The starting design was a helical minibinder of 85 residues, set against a manganese transport regulator from the Terrabacteria group. Its first two helices lay across a target loop and the neighbouring strands. All structures and outcomes described here are computer predictions, not laboratory measurements.

Target sequence: MTKSSEDYLEAIYELAGSENKPVRSVDIADKLGVSRPSVNNALNILKKEQMVVQEPYGAISLTCQGQLYGQSIYGRHMTLFNFLHLVLGVDPETAEEEACEIEHTVSEDTIRRWREFTDKQLAG

Starting design: SDDAKYMAKEMEQAKEALRRFRASGGDEEEFEELKDELQYALYVMYKYGAAEEAQRLLDRVDNADGEELEEIFREAQELLERVLQ

Backbone model:
């Protein structure tokens, strides 16, 4: 899955919440600050990859696979955000942007080690 | 409940679209936005609240003019109030 597709899937995961509610394309566009045509293109890719299914009236829902991938990407993002913001003291907006850039470039082993370190630092 | 909050949220978005439509003096773009928001609010009520009643309102939306959309909105709001009791 591409970096761009992962960012969309993460946004959809956050919008769908724990009950996996349908997500409207307009809400995705607002959350990511992108155009509706860009969202529609990303959704077509995610449908092809079986991460989402079409719902009535322009909404989509995460599949079981989409929820698992979304949860994984979200977990990686939160690990990096917490390290940058809460451990290093980077301002929240910068930490958010940098977490998004870093999360796609590091291995799963590196993220696991990063999470262990971050959790230890925050537990005090 | 989360279903009740979701239905109320979408109905509030339809209400905001109605306000914009009225303020525009019936502009075609605002009419289409009102139609879209009302359809989705009714779909959410169909899914989580009162499927039969919401469906009857949904059936009327596609061919509604501005006057009928306002009637459908009022009926949708009454439906939501009953569902949330």
């Amino acid at each position: 899955m591409t970096k761009s597709s992962e960012d969309y899937l993460e946004a959809i995961y956050e919008l769908a919440g724990s009950e996996n509610k349908p997500v409207r394309s307009v809400d995705i566009a607002d959350k990511l600050g992108v155009s509706r045509p860009s969202v529609n293109n990303a959704l077509n890719i995610l449908k092809k990859e079986q991460m989402v299914v079409q719902e009535p009236y322009g909404a989509i829902s995460l599949t079981c696979q989409g929820q698992l991938y979304g949860q994984s990407i979200y977990g990686r993002h939160m690990t990096l955000f917490n390290f940058l913001h809460l451990v290093l003291g980077v301002d929240p907006e910068t930490a958010e942007e940098e977490a998004c850039e870093i999360e796609h470039t590091v291995s799963e082993d590196t993220i696991r080690r990063w999470r262990e370190f971050t959790d230890k630092q925050l537990a005090g | 409940s989360d279903d009740a909050k979701y239905m109320a949220k979408e109905m509030e978005q339809a209400k905001e679209a109605l306000r914009r439509f009225r303020a525009s003096g019936g502009d075609e773009e605002e009419f289409e936005e009102l139609k879209d928001e009302l359809q989705y609010a009714l779909y959410v009520m169909y899914k989580y609240g009162a499927a039969e009643e919401a469906q009857r309102l949904l059936d009327r939306v596609d061919n509604a003019d501005g006057e009928e959309l306002e009637e459908i909105f009022r009926e949708a709001q009454e439906l939501l109030e009953r569902v949330l009791q």

On binder helix 1, D2 and D3 sat near the like-charged target E19, and D3 formed a salt bridge with target K21. Binder Y6 packed against K21 and hydrogen-bonded to the backbone of target P22, while binder E10 paired with target R24 close to the target's acidic D27. On helix 2, E37 also paired with R24, Y40 rested on target R24 and A59, and Q39 lay against target Y57. Binder Y43 covered target P56 and Y57 and hydrogen-bonded to target E55, which also paired with binder K47. Binder Y48 leaned on K21.

Each trial made substitutions in the binder and was compared with the current lead, initially the starting design.

Trial 1 combined E37T, Y40W and Y43A and was predicted to impair binding severely. The variant had no reliable pose, so only its former contacts could guide an explanation. Threonine could not keep the salt bridge to target R24, alanine removed the ring covering target P56 and Y57, and tryptophan added bulk over target A59. Any of these could have contributed.

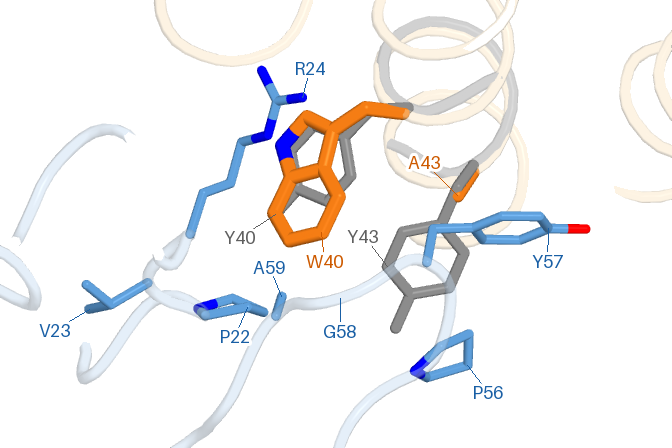
Y40W and Y43A laid onto the earlier pose near target R24, P56, Y57 and A59, with old side chains in gray, new ones in orange and target residues in blue. Throughout, dashed lines are the polar contacts of just the one model drawn; the text counts only contacts that most of the models share.

In trial 2, E10D, Q39G and Y40H were together predicted to impair binding, and the placement became uncertain. Aspartate shortened the reach toward target R24, and histidine offered a smaller, more polar ring to target R24 and A59. Glycine removed the side chain that had touched target Y57 and may also have loosened helix 2.

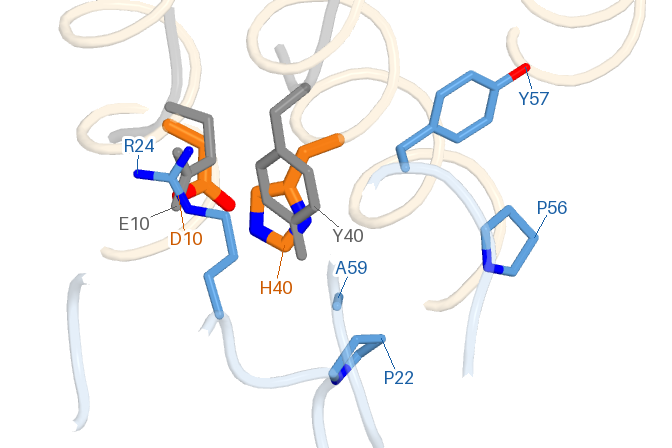
Y40H and E10D near target P22, R24 and A59.

Trial 3 tested D2R, Y6W and E37W, with a large predicted loss of binding. Arginine might have complemented target E19, but no dependable pose emerged to show it. Plausible costs were the larger ring at binder position 6, beside target K21 and P22, and the loss of an acidic partner for target R24.

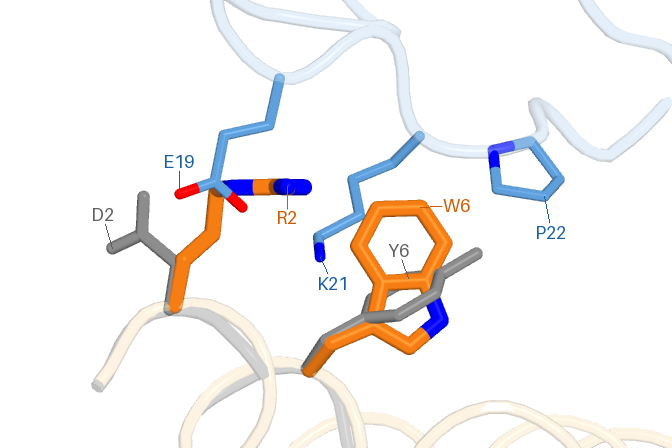
D2R and Y6W laid onto the earlier pose beside target E19, K21 and P22.

D36E, Y43M and L58V, in trial 4, were predicted to impair binding greatly. Binder D36 had only grazed target R24, as had L58, on helix 3, target Y57. The pose was unresolved, but Y43M seemed the likeliest cause, because methionine offered neither a flat ring for target P56 and Y57 nor a hydroxyl for target E55.

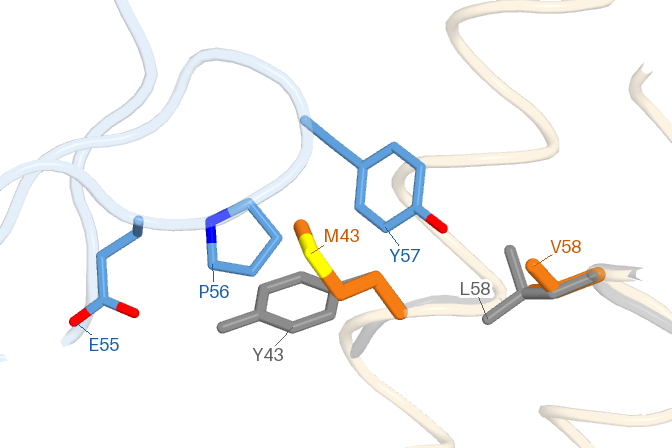
Y43M and L58V laid onto the earlier pose near target E55, P56 and Y57.

For trial 5, Y6H, K9L and Y40E gave much weaker predicted binding, without a trustworthy pose. Binder K9 had made little contact with target D27, so the two tyrosines were the more obvious losses. Glutamate at position 40 could in principle attract target R24, but it put a charge where a ring had covered the nonpolar target A59.

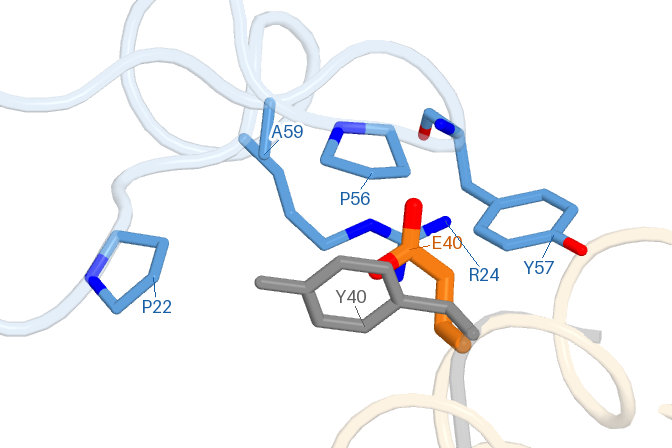
Y40E laid onto the earlier pose near target P22, R24 and A59.

Trial 6 introduced A51P, which left predicted binding essentially unchanged. Neither residue made lasting contact with the target. Proline often disrupts helices, but it was probably tolerated here because the position lay at the start of helix 3. The substitution was not kept.

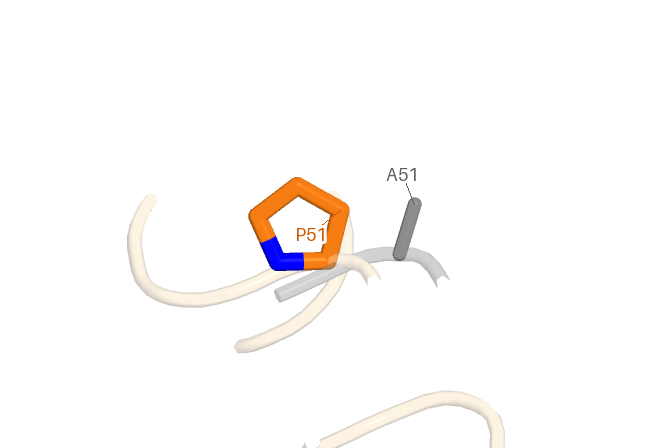
A51P, with no target residue close enough to be drawn.

In trial 7, D3I was predicted to improve binding, and the variant became the current lead. The aspartate had paired with target K21 while sitting near the like charge of target E19. Isoleucine packed against both, presumably using the hydrocarbon portions of their long side chains. Relief of repulsion and added packing apparently outweighed the lost salt bridge. Elsewhere, binder L58 settled against target Y57, while binder D2 stopped packing on E19 and binder K47 lost its salt bridge to target E55.

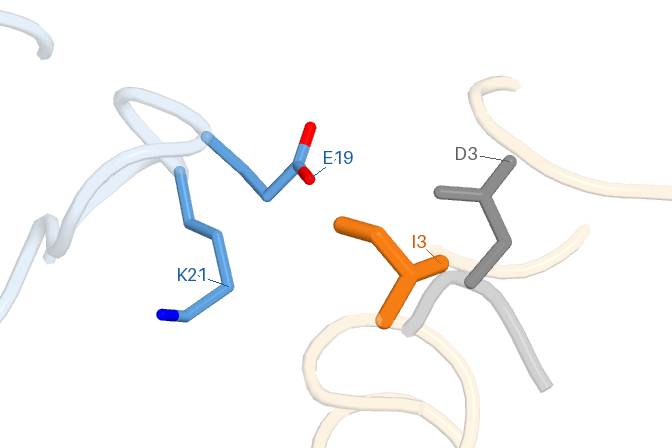
D3I beside target E19 and K21.

Y40F, in trial 8, made no appreciable difference to predicted binding. Phenylalanine preserved the packing on target R24 and A59 and added target P22, suggesting that the hydroxyl was dispensable. Binder Q13 gained a hydrogen bond to R24 and binder K47 regained target E55, yet these contacts brought no net advantage and the current lead stood.

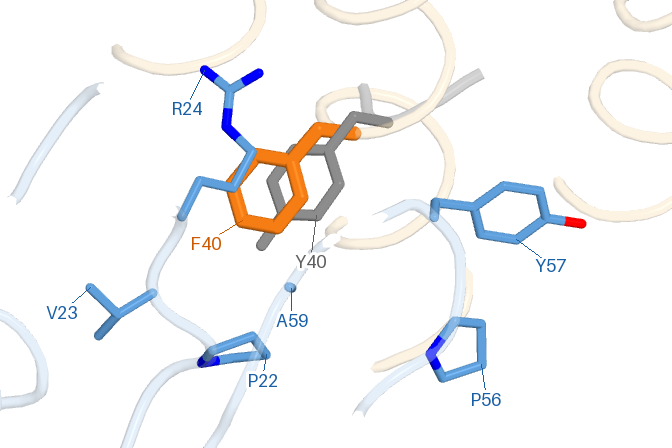
Y40F among target P22, V23, R24 and A59.

Trial 9 made the substitution D2S, and predicted binding held steady. A marginal contact with target E19 became a hydrogen bond, perhaps worth little at an exposed helix end where water competes. D2 was retained.

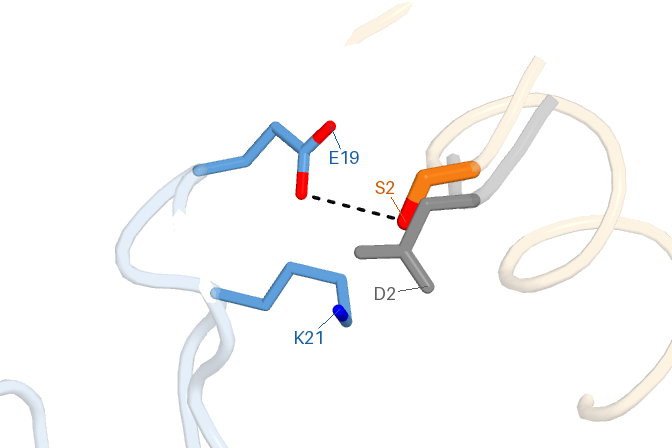
D2S near target E19 and K21.

With E71R in trial 10, predicted binding was again about the same. This helix 4 position had no consistent target contact with either charge, and the reversal was not adopted.

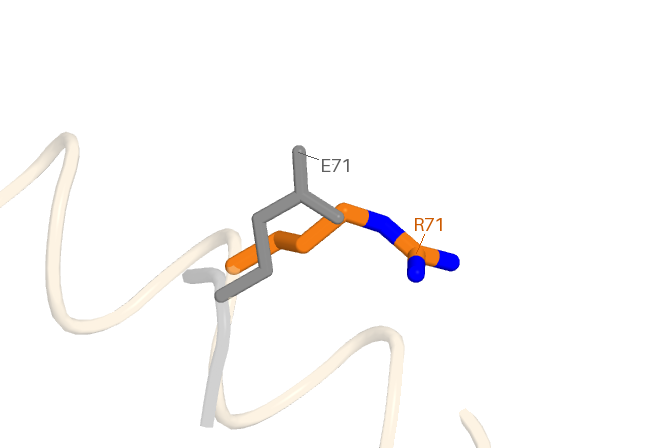
E71R, with no target residue within drawing range.

Trial 11, Q13D, was predicted to leave binding much as it was. Neither glutamine nor aspartate engaged the target steadily from this helix 1 position, so the added charge had no partner. The current lead was unchanged.

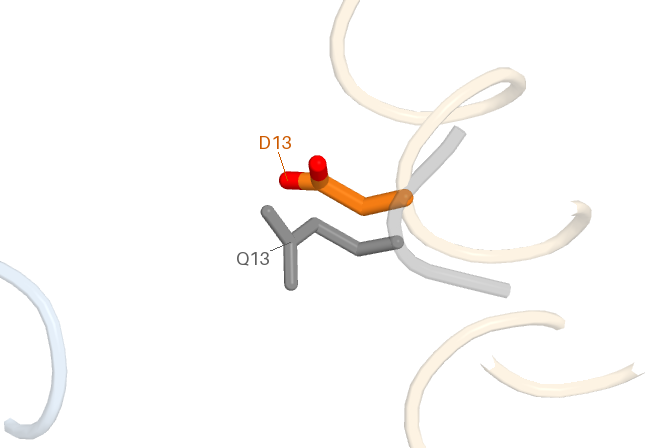
Q13D, with no target residue near enough to appear.

D36E had little effect on predicted binding in trial 12 and was set aside. The longer acid lost even the faint contact with target R24. Binder Y6 gained packing on target P22, and binder Y43 on target E55 and A59, without overall benefit. This neutrality suggested that D36E had not driven the loss in trial 4.

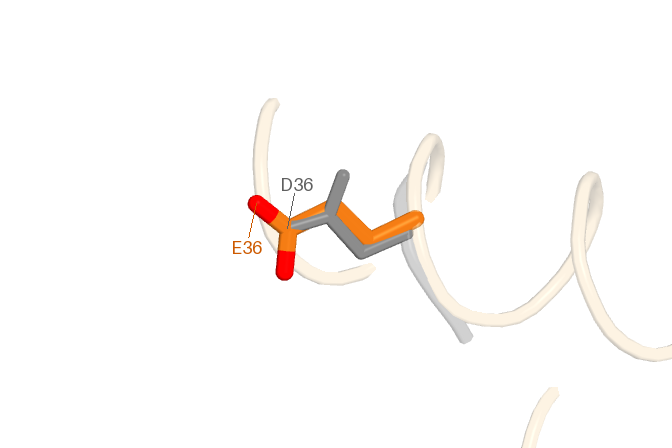
D36E, shown without target residues because none lay close enough.

Trial 13 brought together E10R, Y43F and L58A, which were predicted to impair binding sharply. No convincing pose remained. Arginine placed a positive charge where glutamate had paired with target R24, phenylalanine lacked the hydroxyl to bond with target E55, and alanine withdrew packing from target Y57. Their separate costs could not be resolved.

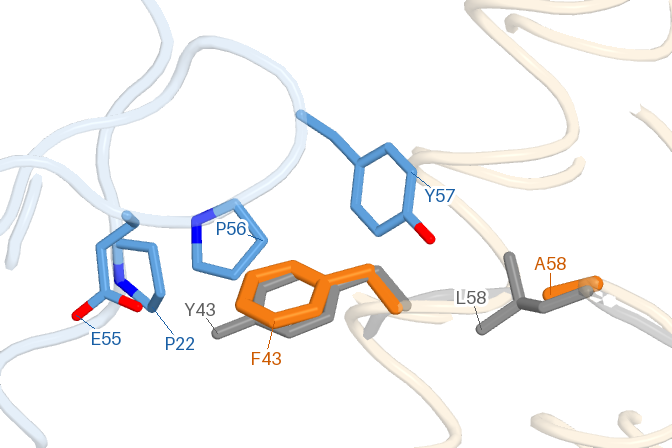
Y43F and L58A laid onto the earlier pose near target E55, P56 and Y57.

In trial 14, D2S, Y40F and A50S produced no clear change in predicted binding. Serine 2 again hydrogen-bonded to target E19, and F40 again reached target P22, while binder loop position 50 stayed out of steady contact. Substitutions that had been neutral separately thus remained neutral together, and none was adopted from this trial.

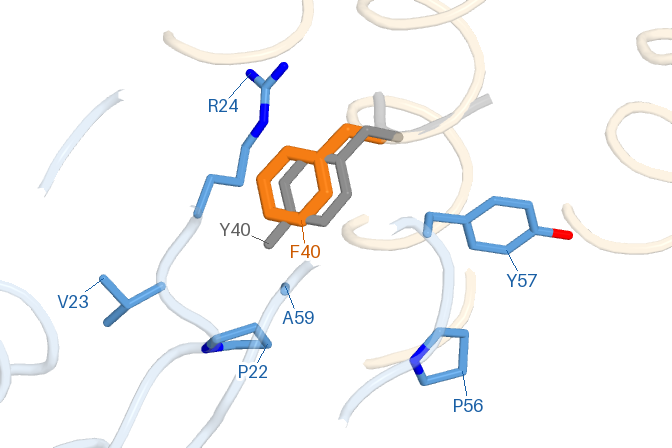
Y40F against target P22, R24 and A59.

Trial 15 combined A8R, E10I and Y40F. The set was predicted to improve binding and became the current lead. Binder position 8 had no stable target contact before or after. Isoleucine 10 made none either, giving up the salt bridge to target R24 but also removing an acid from beside target D27. F40 packed on target P22, R24 and A59, binder Q13 hydrogen-bonded to R24, and binder Y43 spread onto target E55 and A59, although binder K47 stopped packing on P22.

Because Y40F alone had been neutral, the gain probably required at least one helix 1 substitution. Reduced repulsion from target D27 was one possibility, consistent with the lack of benefit from the set containing E10D, but it was not tested in isolation.

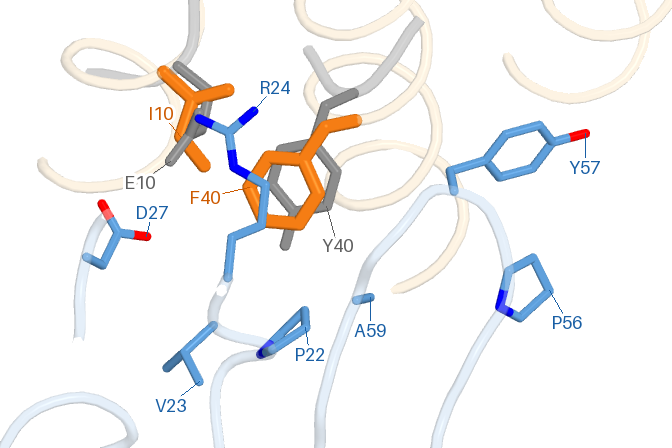
Y40F and E10I near target P22, R24, D27 and A59.

F40Y, K47R and L58Q, in trial 16, were predicted to impair binding substantially. The restored tyrosine kept target R24 and A59 but lost target P22, and the polar glutamine only brushed target Y57, where leucine had packed. Arginine preserved the salt bridge to target E55 and touched P22, and binder D2 gained contacts with target E19 and K21. Poorer nonpolar packing may have mattered, but these modest changes did not fully explain so large a loss.

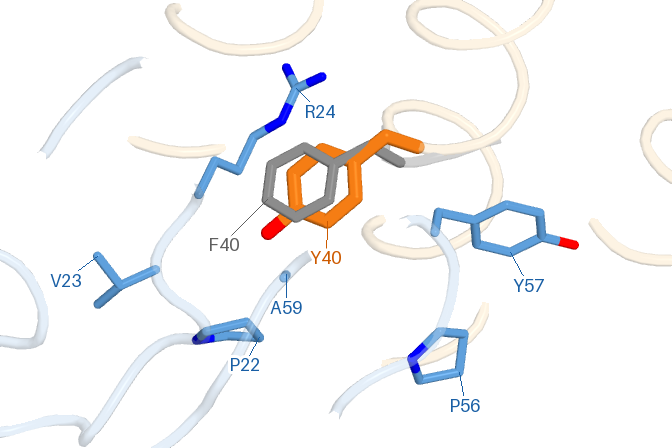
F40Y near target P22, R24 and A59.

Trial 17 tested F40L, Y43F and K47L, and predicted binding fell steeply. The variant could not be placed with confidence. Y43F and K47L together stripped target E55 of its hydrogen bond and its salt bridge, probably leaving that acid poorly satisfied, while F40L removed the flat ring from between target P22, R24 and A59.

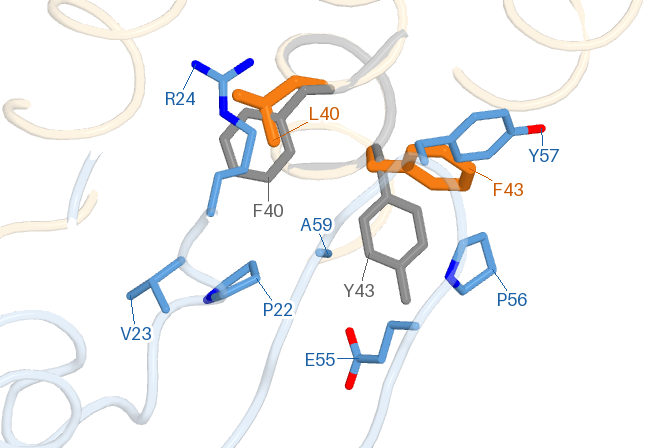
Y43F and F40L laid onto the earlier pose near target P22, R24, E55 and Y57.

In trial 18, Y6R, V44A and L58A were predicted to impair binding heavily, also leaving no credible pose. Arginine replaced the ring that had rested on target K21 with a like charge. The alanines shrank side chains that had lightly touched target P22 and packed on target Y57, and may also have weakened the binder's own helical packing.

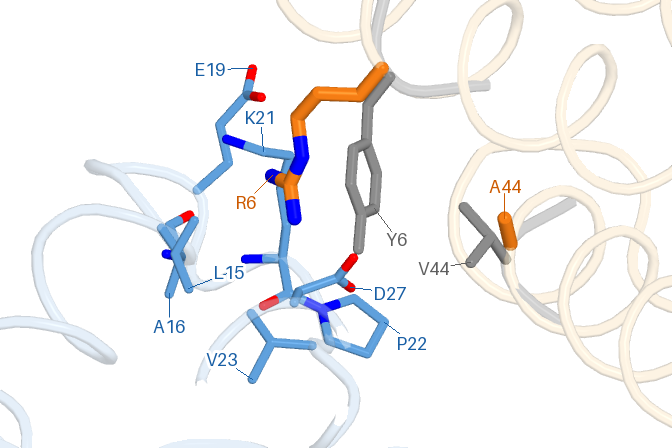
Y6R and V44A laid onto the earlier pose near target E19, K21 and P22.

Trial 19 introduced Q13D, E37D and V44L, which were predicted to improve binding and were carried forward. D13 turned a hydrogen bond with target R24 into a salt bridge, D37 kept its own despite the shorter side chain, and L44 packed on target P22, which valine had scarcely reached. Binder I10 now packed on R24 and binder D2 paired with target K21, although binder K9 came near the positive charge of R24.

Q13D had been neutral in trial 11, when binder E10 was still present. The aspartate may have become useful once R24 had lost that partner, although the gain could not be assigned to any one substitution.

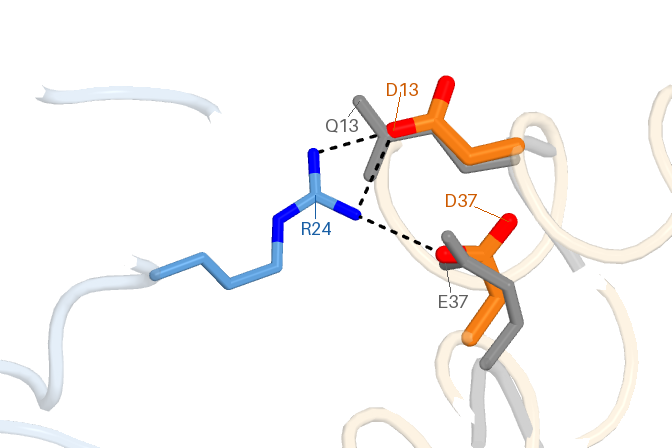
Q13D and E37D around target R24.

The variant from trial 19 was the best design overall, carrying D3I, A8R, E10I, Q13D, E37D, Y40F and V44L. Its interface was modelled with confidence, and its predicted binding was far better than that of the starting design.

Final design: SDIAKYMRKIMEDAKEALRRFRASGGDEEEFEELKDDLQFALYLMYKYGAAEEAQRLLDRVDNADGEELEEIFREAQELLERVLQ

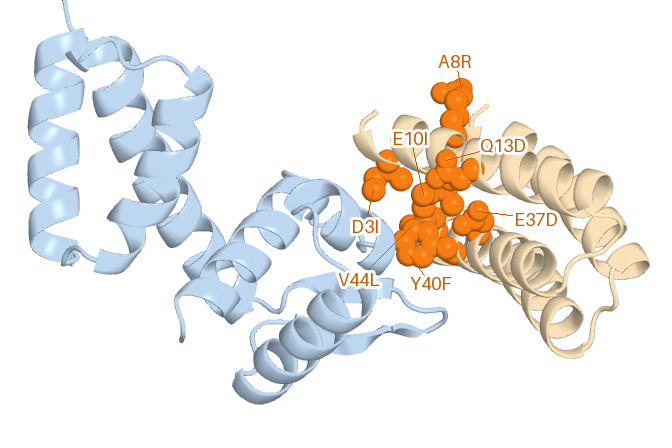
The final complex, with the target in pale blue, the binder in pale orange and the side chains that differ from the start as orange spheres.

For this target, the predictions favored a nonpolar centre bordered by well-placed charges. Target P22 was best covered by binder F40 and L44, with K47 and Y48 alongside. Target R24 suited acids at binder positions 13 and 37, with packing from I10 and F40. Between target E19 and K21, isoleucine at binder position 3 was preferred to aspartate, the only gain traced to a single substitution. Binder Y6 anchored the same loop, while Y43 and K47 satisfied target E55, and Y43, Q39 and L58 packed around target Y57.

The predictions argued against replacing binder Y6, Y43 or L58, putting anything other than phenylalanine or tyrosine at position 40, or removing the acid at position 37, although that evidence came entirely from combined substitutions. They also suggested avoiding acids close to target E19 and D27 where a nonpolar side chain could pack instead. Substitutions away from the interface, or a lone extra hydrogen bond at its edge, offered no predicted benefit on their own.